A phenylalanine on a target loop, just after a histidine and an isoleucine, stands out in this site on a DUF1878 domain-containing protein from Bacillaceae. The binder is a 91-residue minibinder. Every structure and every effect on binding here comes from computation, not experiment.

Target sequence: MDLVKEVTLLKYRFELMKRMIQSDEYPFFMFVIDHEFEEEQVNALLKVLFTFNDRLTDGKVSIFAQSDHLFSQFNLPLDVLYSSEEPDLNEFKRYITKIFYQEFKLEYLLLSLKKQHIFVNVCDYLLEQL

Starting binder: DEIKELLEKMREVVEELDKMVESGDQDEEKVKELEEIFQKTLKRFIKALKKSGDEDFYEYLFIASLYQDVFMFKLKEFFIKLEEKEEEEED

Predicted complex (target, then binder):
């Protein structure tokens, strides 16, 4: 069995499936696929958005602070992320550069999330500062 | 909104367990009650989410998964601390 042939066939079949999907329903998932984001990068991004949502809505984030391997994996500052301080775009940009090595426009990432109804209030808050 | 209420309930249960672990509360019966409440709430949440066709499906599922991960972590921490205290009392 030729591993290279198997991977090449899988890639071709995946590309066919992509063409069959109506990306206007899942623009964030298509953004993830197109930019080859890794699962841990997506989870870190979504968790950052979750903490921003809590901080913007005066939520309680303390239950997540004691052990966070995902944020630690990307060397993200737990003391800031789990604080009560109002987040902003500059803070978000710093995390994006630590999570992702892929190149993309931040506006398009945030729009893809918003269009897929993922943390829309946080996405709007950040988009307004761009 | 039933889905948001169920998410809030899951968060409240996690917070209650966290308070027990941080305070060193050894009430094992209460912890088992919290686990039952969490599992029942999660089951209702999944059923409600699937039935609703809610556009926020992925966001809510992600949040629930975070609550489940933290609950399981705190549950393990509780029993580790309980076992440590029982060993100290035997000495």
């Amino acid at each position: 069995m030729d591993l290279v042939k198997e991977v090449t066939l899988l890639k071709y079949r995946f590309e066919l499936m992509k063409r069959m999907i109506q990306s206007d329903e899942y623009p964030f998932f298509m953004f993830v696929i197109d930019h080859e984001f890794e699962e841990e990068q997506v989870n870190a991004l979504l968790k950052v958005l979750f903490t921003f949502n809590d901080r913007l809505t005066d939520g309680k984030v303390s239950i997540f602070a004691q052990s966070d391997h995902l944020f630690s994996q990307f060397n993200l500052p737990l003391d800031v992320l789990y604080s009560s301080e109002e987040p902003d775009l500059n803070e978000f940009k710093r995390y994006i550069t630590k999570i992702f090595y892929q190149e993309f426009k931040l506006e398009y990432l945030l729009l893809s999330l918003k269009k897929q109804h993922i943390f829309v209030n946080v996405c709007d808050y950040l988009l307004e500062q761009l | 909104d039933e889905i948001k209420e169920l998410l809030e309930k899951m968060r409240e249960v996690v917070e209650e367990l966290d308070k027990m672990v941080e305070s060193g509360d050894q009430d094992e019966e209460k912890v088992k009650e919290l686990e039952e409440i969490f599992q029942k709430t999660l089951k209702r949440f999944i059923k409600a989410l699937k039935k609703s066709g809610d556009e926020d499906f992925y966001e809510y599922l992600f949040i629930a998964s975070l609550y489940q991960d933290v609950f399981m972590f705190k549950l393990k921490e509780f029993f580790i601390k309980l076992e440590e205290k029982e060993e100290e009392e035997e000495d």

That phenylalanine is target F119. The binder's helix 3 lies against it and against target L46, F50 and F64, while helix 1 reaches target D54 and I63. Mutations always refer to the binder. Each mutant is compared with its parent, the best design so far.

## Mutant 1: E55H, V70G

Predicted binding under E55H and V70G is severely impaired. Loop residue E55 hydrogen-bonds to target H117 and rests against it, whereas H55 makes no lasting contact. In helix 3, V70 covers target F64, which glycine only grazes. Binder E22 also loses its hydrogen bond to target Q66. Glycine may loosen the helix as well.

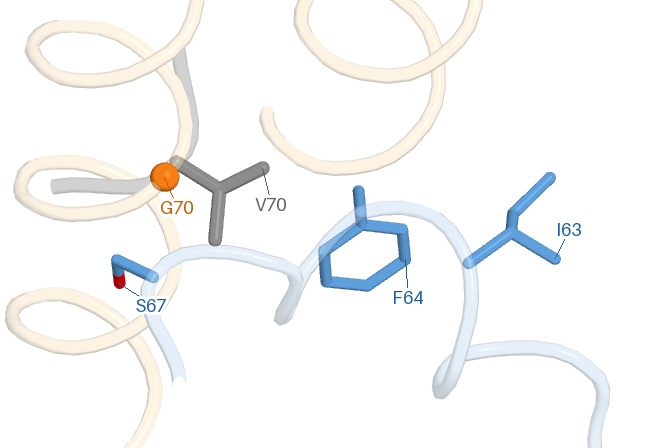
V70G near target I63, F64 and S67, with the old side chain in gray, the new in orange and target residues in blue. The close-ups each come from a single predicted structure, whose polar contacts are dashed; the text counts only contacts that most of the models share.

## Mutant 2: F57W, L66V

With F57W and L66V, the binder likely ranks above its parent. Both lie in helix 3. W57 brushes target Y26 and F29, which F57 does not reliably reach. V66 keeps target F50 but gives up leucine's contacts with target K47 and F64. Binder R11 gains target F64, while E22 loses its bond to target Q66. The contacts do not clearly explain the gain. This mutant becomes the parent.

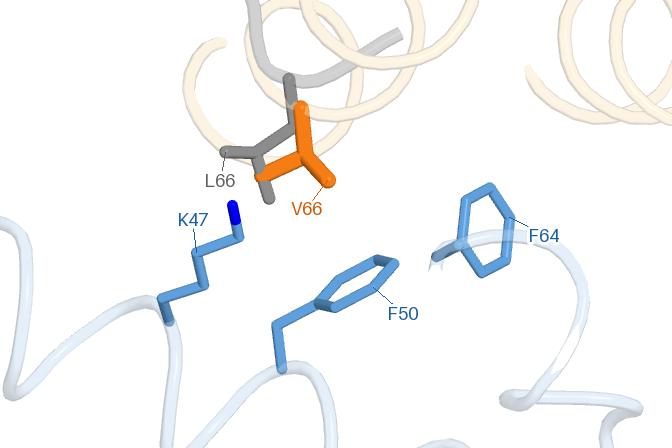
L66V beside target K47, F50 and F64.

## Mutant 3: E55P, E77K

E55P and E77K send predicted binding sharply downward. The mutant cannot be placed reliably on the target, so its contacts are unknown. Proline cannot make glutamate's hydrogen bond to target H117, and E77K reverses a helix 3 charge with no regular target partner. Either could contribute.

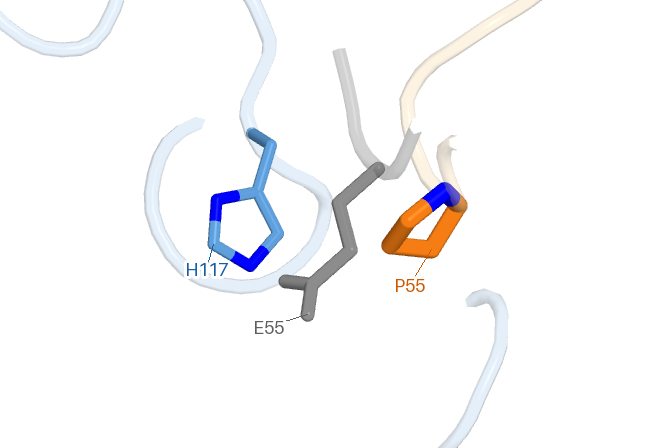
E55P near target H117, overlaid on the parent's pose.

## Mutant 4: R11E, D56A

Under R11E and D56A, modelled binding is impaired. In helix 1, E11 still touches target F64 but loses arginine's salt bridge to target D54, plausibly leaving two acids to repel each other. Loop position 56 only skims target H117 with either residue. Binder V14 gains target F64, but binder E15 loses target I63, and binder I63 loses target F50 and F119.

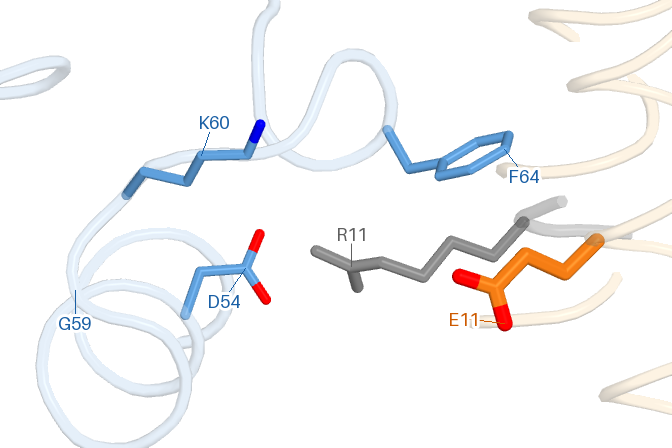
R11E among target D54, G59, K60 and F64.

## Mutant 5: F62H, K74F

With F62H and K74F, the binder likely ranks far below the parent. No trustworthy complex emerges. In the parent's helix 3, F62 nestles against target L46, K47 and F119, and K74 hydrogen-bonds to the backbone of target I63. Polar histidine may suit that largely greasy patch poorly, and phenylalanine's side chain cannot donate lysine's bond.

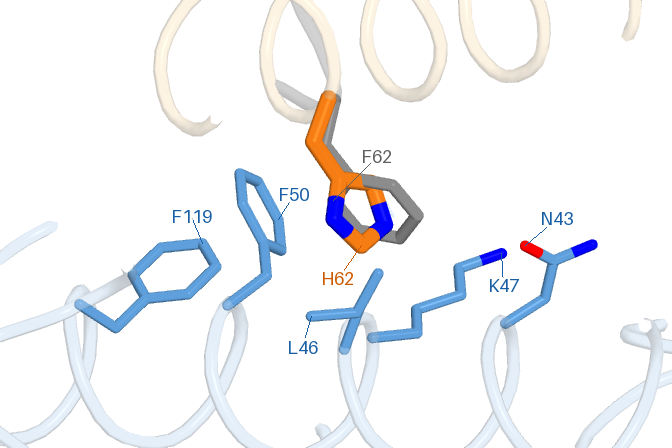
F62H near target L46, K47 and F119, overlaid on the parent's pose.

## Mutant 6: D18Y, E55P

For D18Y and E55P, predicted binding moves downward. Y18 in helix 1 lies against target I63, which aspartate hardly reaches. P55 stays against target H117 without the hydrogen bond. Losing that bond could matter, but the pair does not show which mutation is costly.

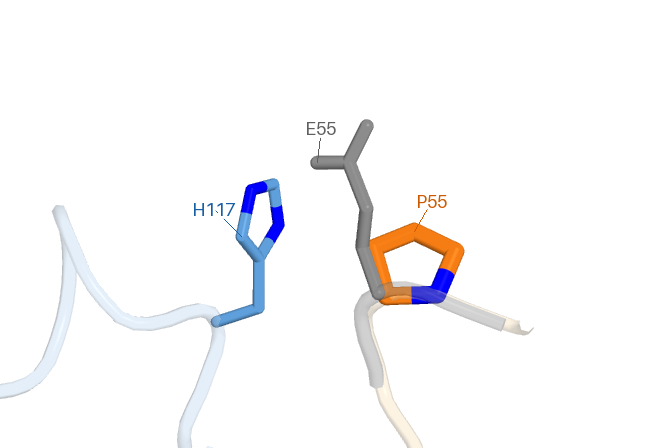
E55P beside target H117.

## Mutant 7: E55P, F62A

Computed binding under E55P and F62A is greatly impaired. P55 again touches target H117 without bonding to it. A62 loses target K47 and only grazes target L46 and F119, probably leaving a hollow where the ring sat. Binder V14 picks up target F64.

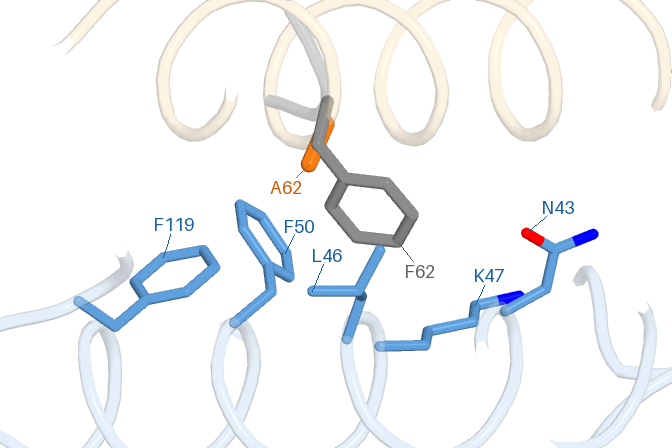
F62A facing target L46, K47 and F119.

## Mutant 8: K50A, F62A

With K50A and F62A, the binder likely falls below the parent. Position 50 in helix 2 has no persistent target contact as either residue, while A62 retains just a faint touch on target L46. The missing ring is the likelier cause, although an indirect effect of K50A remains possible.

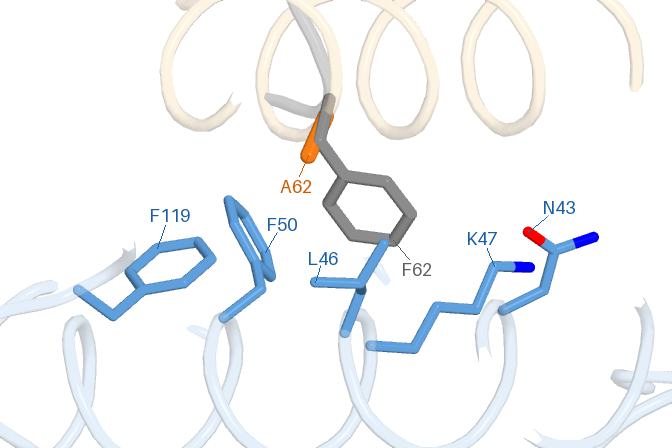
F62A with target N43, L46, K47, F50 and F119.

## Mutant 9: E15L, Y67F

E15L and Y67F shift predicted binding downward. In helix 1, leucine meets target I63 just as glutamate does. In helix 3, F67 keeps target F64 but loses tyrosine's contact with target F50, so the hydroxyl may extend or orient the ring usefully. Binder K74 gains a hydrogen bond to target Q66.

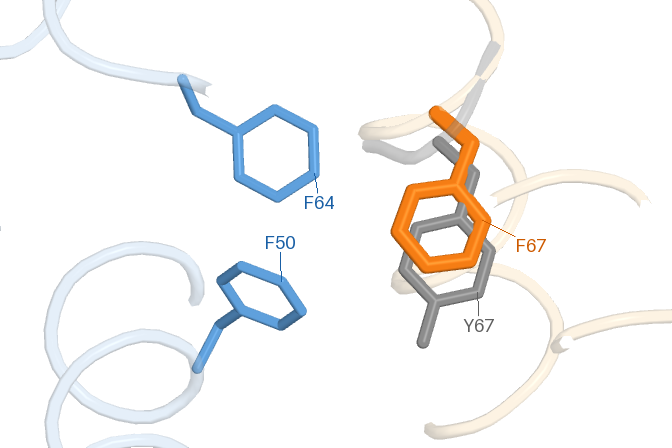
Y67F beside target F50 and F64.

## Mutant 10: E15Y, F62M

Modelled binding under E15Y and F62M is badly impaired. Y15 maintains the contact with target I63. M62 reaches target L46 and F119 but not K47. A flexible chain may fill this space less well than a flat ring, though the modest contact change hardly explains so large a drop.

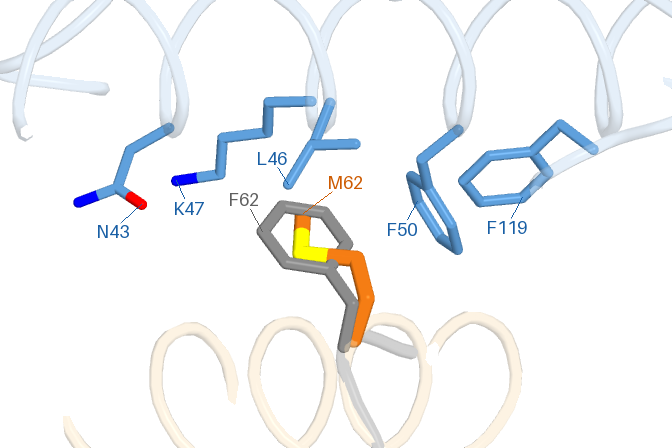
F62M among target L46, K47 and F119.

## Mutant 11: E55Y, F62L

With E55Y and F62L, the binder likely ranks well beneath the parent. Its placement is too uncertain to read contacts. Tyrosine replaces the acid bonded to target H117, and leucine replaces the ring against target L46, K47 and F119. Hydrophobicity alone may be insufficient at position 62.

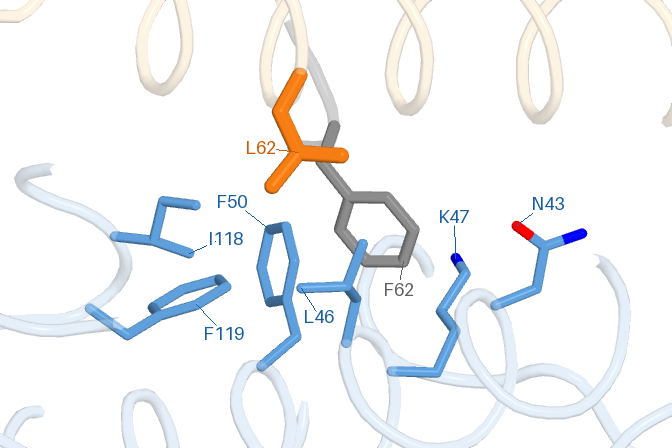
F62L near target L46, K47, I118 and F119.

## Mutant 12: E55P, D56R

For E55P and D56R, predicted binding moves upward. P55 leans on target H117 without a hydrogen bond, and R56, like aspartate, only skims it. The contacts offer no explanation, though a stiffer, less acidic loop might help. Since the earlier E55P mutants all fare worse than their parent, the gain belongs to this combination. It becomes the parent, retaining W57 and V66.

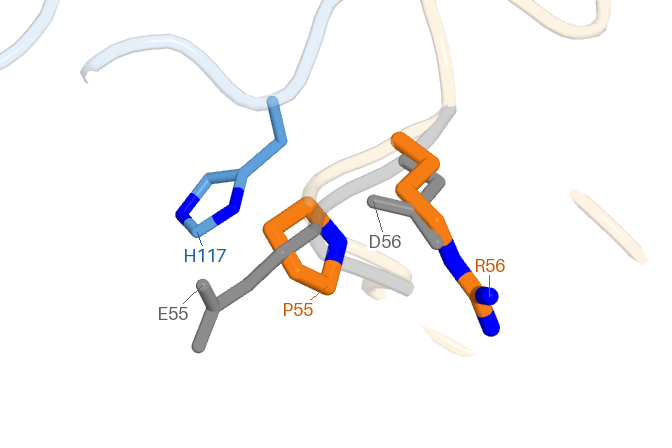
E55P and D56R beside target H117.

## Mutant 13: R11A, D18Y

Predicted binding under R11A and D18Y is heavily impaired. The model finds no dependable arrangement for the complex. Alanine cannot reproduce arginine's salt bridge to target D54 and is probably too short to reach target F64. Y18 also adds bulk near target I63, so the cause remains uncertain.

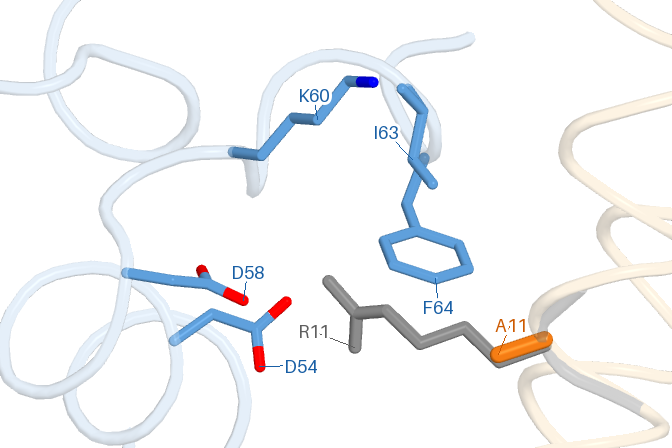
R11A near target D54, K60 and F64, overlaid on the parent's pose.

## Mutant 14: F62V, V66F

With F62V and V66F, the binder likely ranks below the parent. V62 keeps only target L46, losing K47 and F119. F66 adds target L46 and K47 to valine's contact with F50, while binder Y67 loses target F50. A ring one helical turn along apparently cannot replace the original, perhaps because it misses target F119.

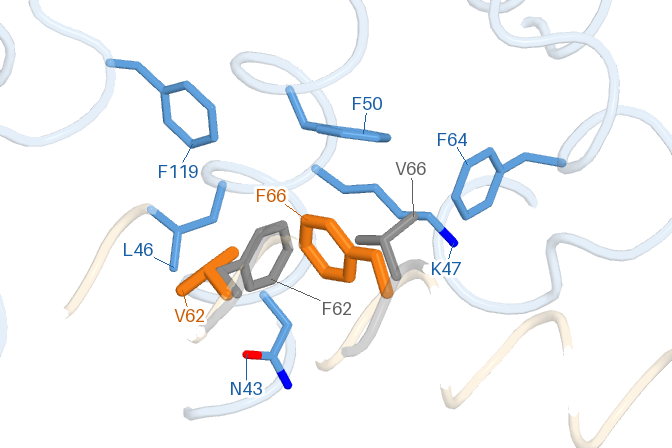
V66F and F62V against target L46, K47, F50 and F119.

## Mutant 15: R11L, F73N

R11L and F73N turn predicted binding downward. L11 loses the salt bridge to target D54 and only brushes target K60 and F64. In helix 3, the smaller N73 gives up phenylalanine's contact with target Q66. Either loss could account for the decline.

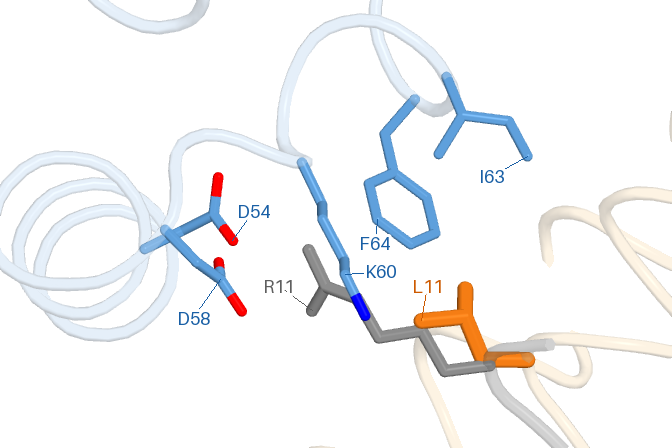
R11L near target D54, K60 and F64.

## Mutant 16: E59M, F73Y

Computed binding under E59M and F73Y is strongly impaired. In helix 3, M59 touches target I118 and F119 but loses glutamate's hydrogen bond to the F119 backbone. Y73 drops away from target Q66.

Binder V14 and V66 gain target F64, and R56 settles against target H117. However, binder R11 loses its salt bridge to target D54, E15 loses target I63, and binder I63 loses target F119. The lost polar anchors may let the binder shift.

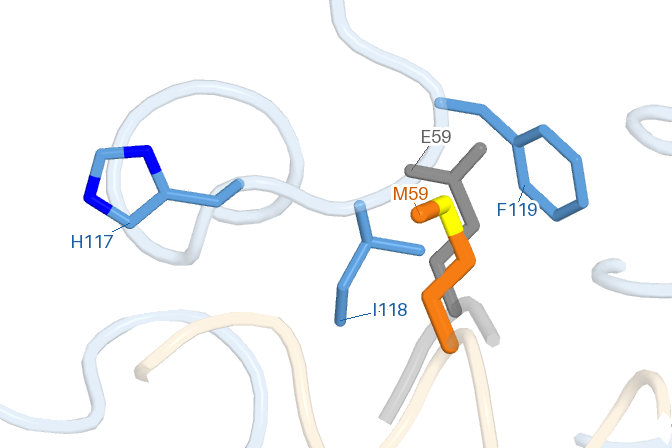
E59M beside target H117, I118 and F119.

## Mutant 17: E15L, W57L

With E15L and W57L, the binder likely ranks lower than the parent. L15 preserves the contact with target I63. In this parent W57 rests on target F29, and leucine loses that aromatic pairing, a plausible cost, although E15L may contribute too. Binder K74 gains a hydrogen bond to target Q66, while R11 loses target F64.

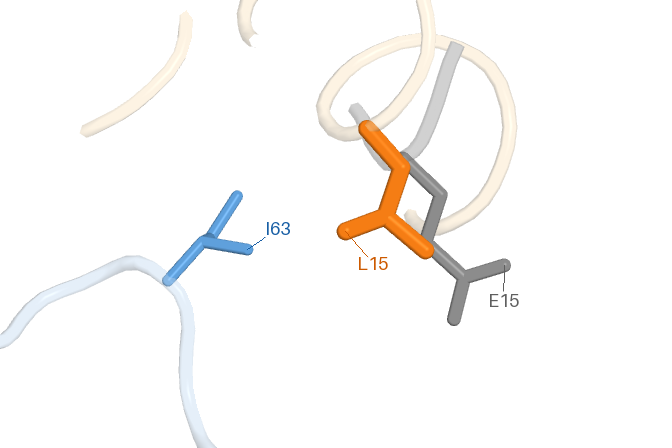
E15L beside target I63.

## What the target wants

Mutant 12 is the best design overall, carrying E55P, D56R, F57W and L66V. It is predicted to bind far better than the start, with a confidently modelled interface.

Final binder: DEIKELLEKMREVVEELDKMVESGDQDEEKVKELEEIFQKTLKRFIKALKKSGDPRWYEYLFIASVYQDVFMFKLKEFFIKLEEKEEEEED

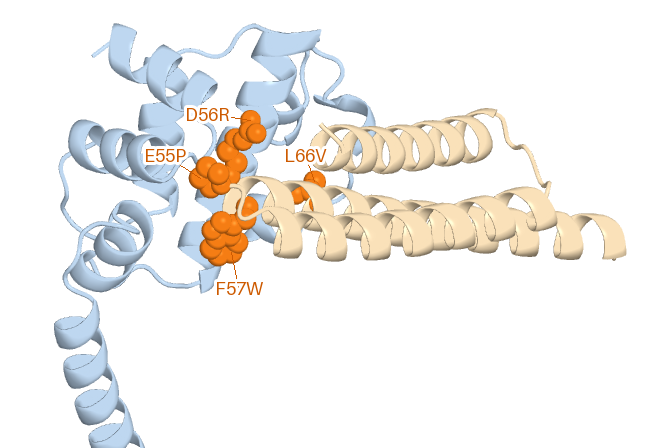
The final complex, with the target in pale blue, the binder in pale orange and side chains that differ from the start as orange spheres.

Because mutations come in pairs, individual preferences are inferences. The predictions favor a largely hydrophobic helix 3 face centered on binder F62, which meets target L46, K47 and F119. Every mutant replacing that ring fares worse. Around it, binder W57 meets target F29, and Y58 covers target F29, L46 and I118. Binder I63, V66, Y67 and V70 supply aliphatic and aromatic surface across target F50, F64 and F119, while binder F73 rests on target Q66.

The favored polar anchors are positively charged R11 opposite target D54, acidic E59 bonding to the target F119 backbone, and K74 bonding to the target I63 backbone. Beside target H117, the predictions favor binder P55 together with R56, without requiring a hydrogen bond.

They argue against shrinking positions 57, 62 or 70, removing the Y67 hydroxyl, or trading polar anchors for greasy side chains. Extra hydrophobic bulk at binder positions 15 and 18, facing target I63, brings no predicted benefit in the pairs tried.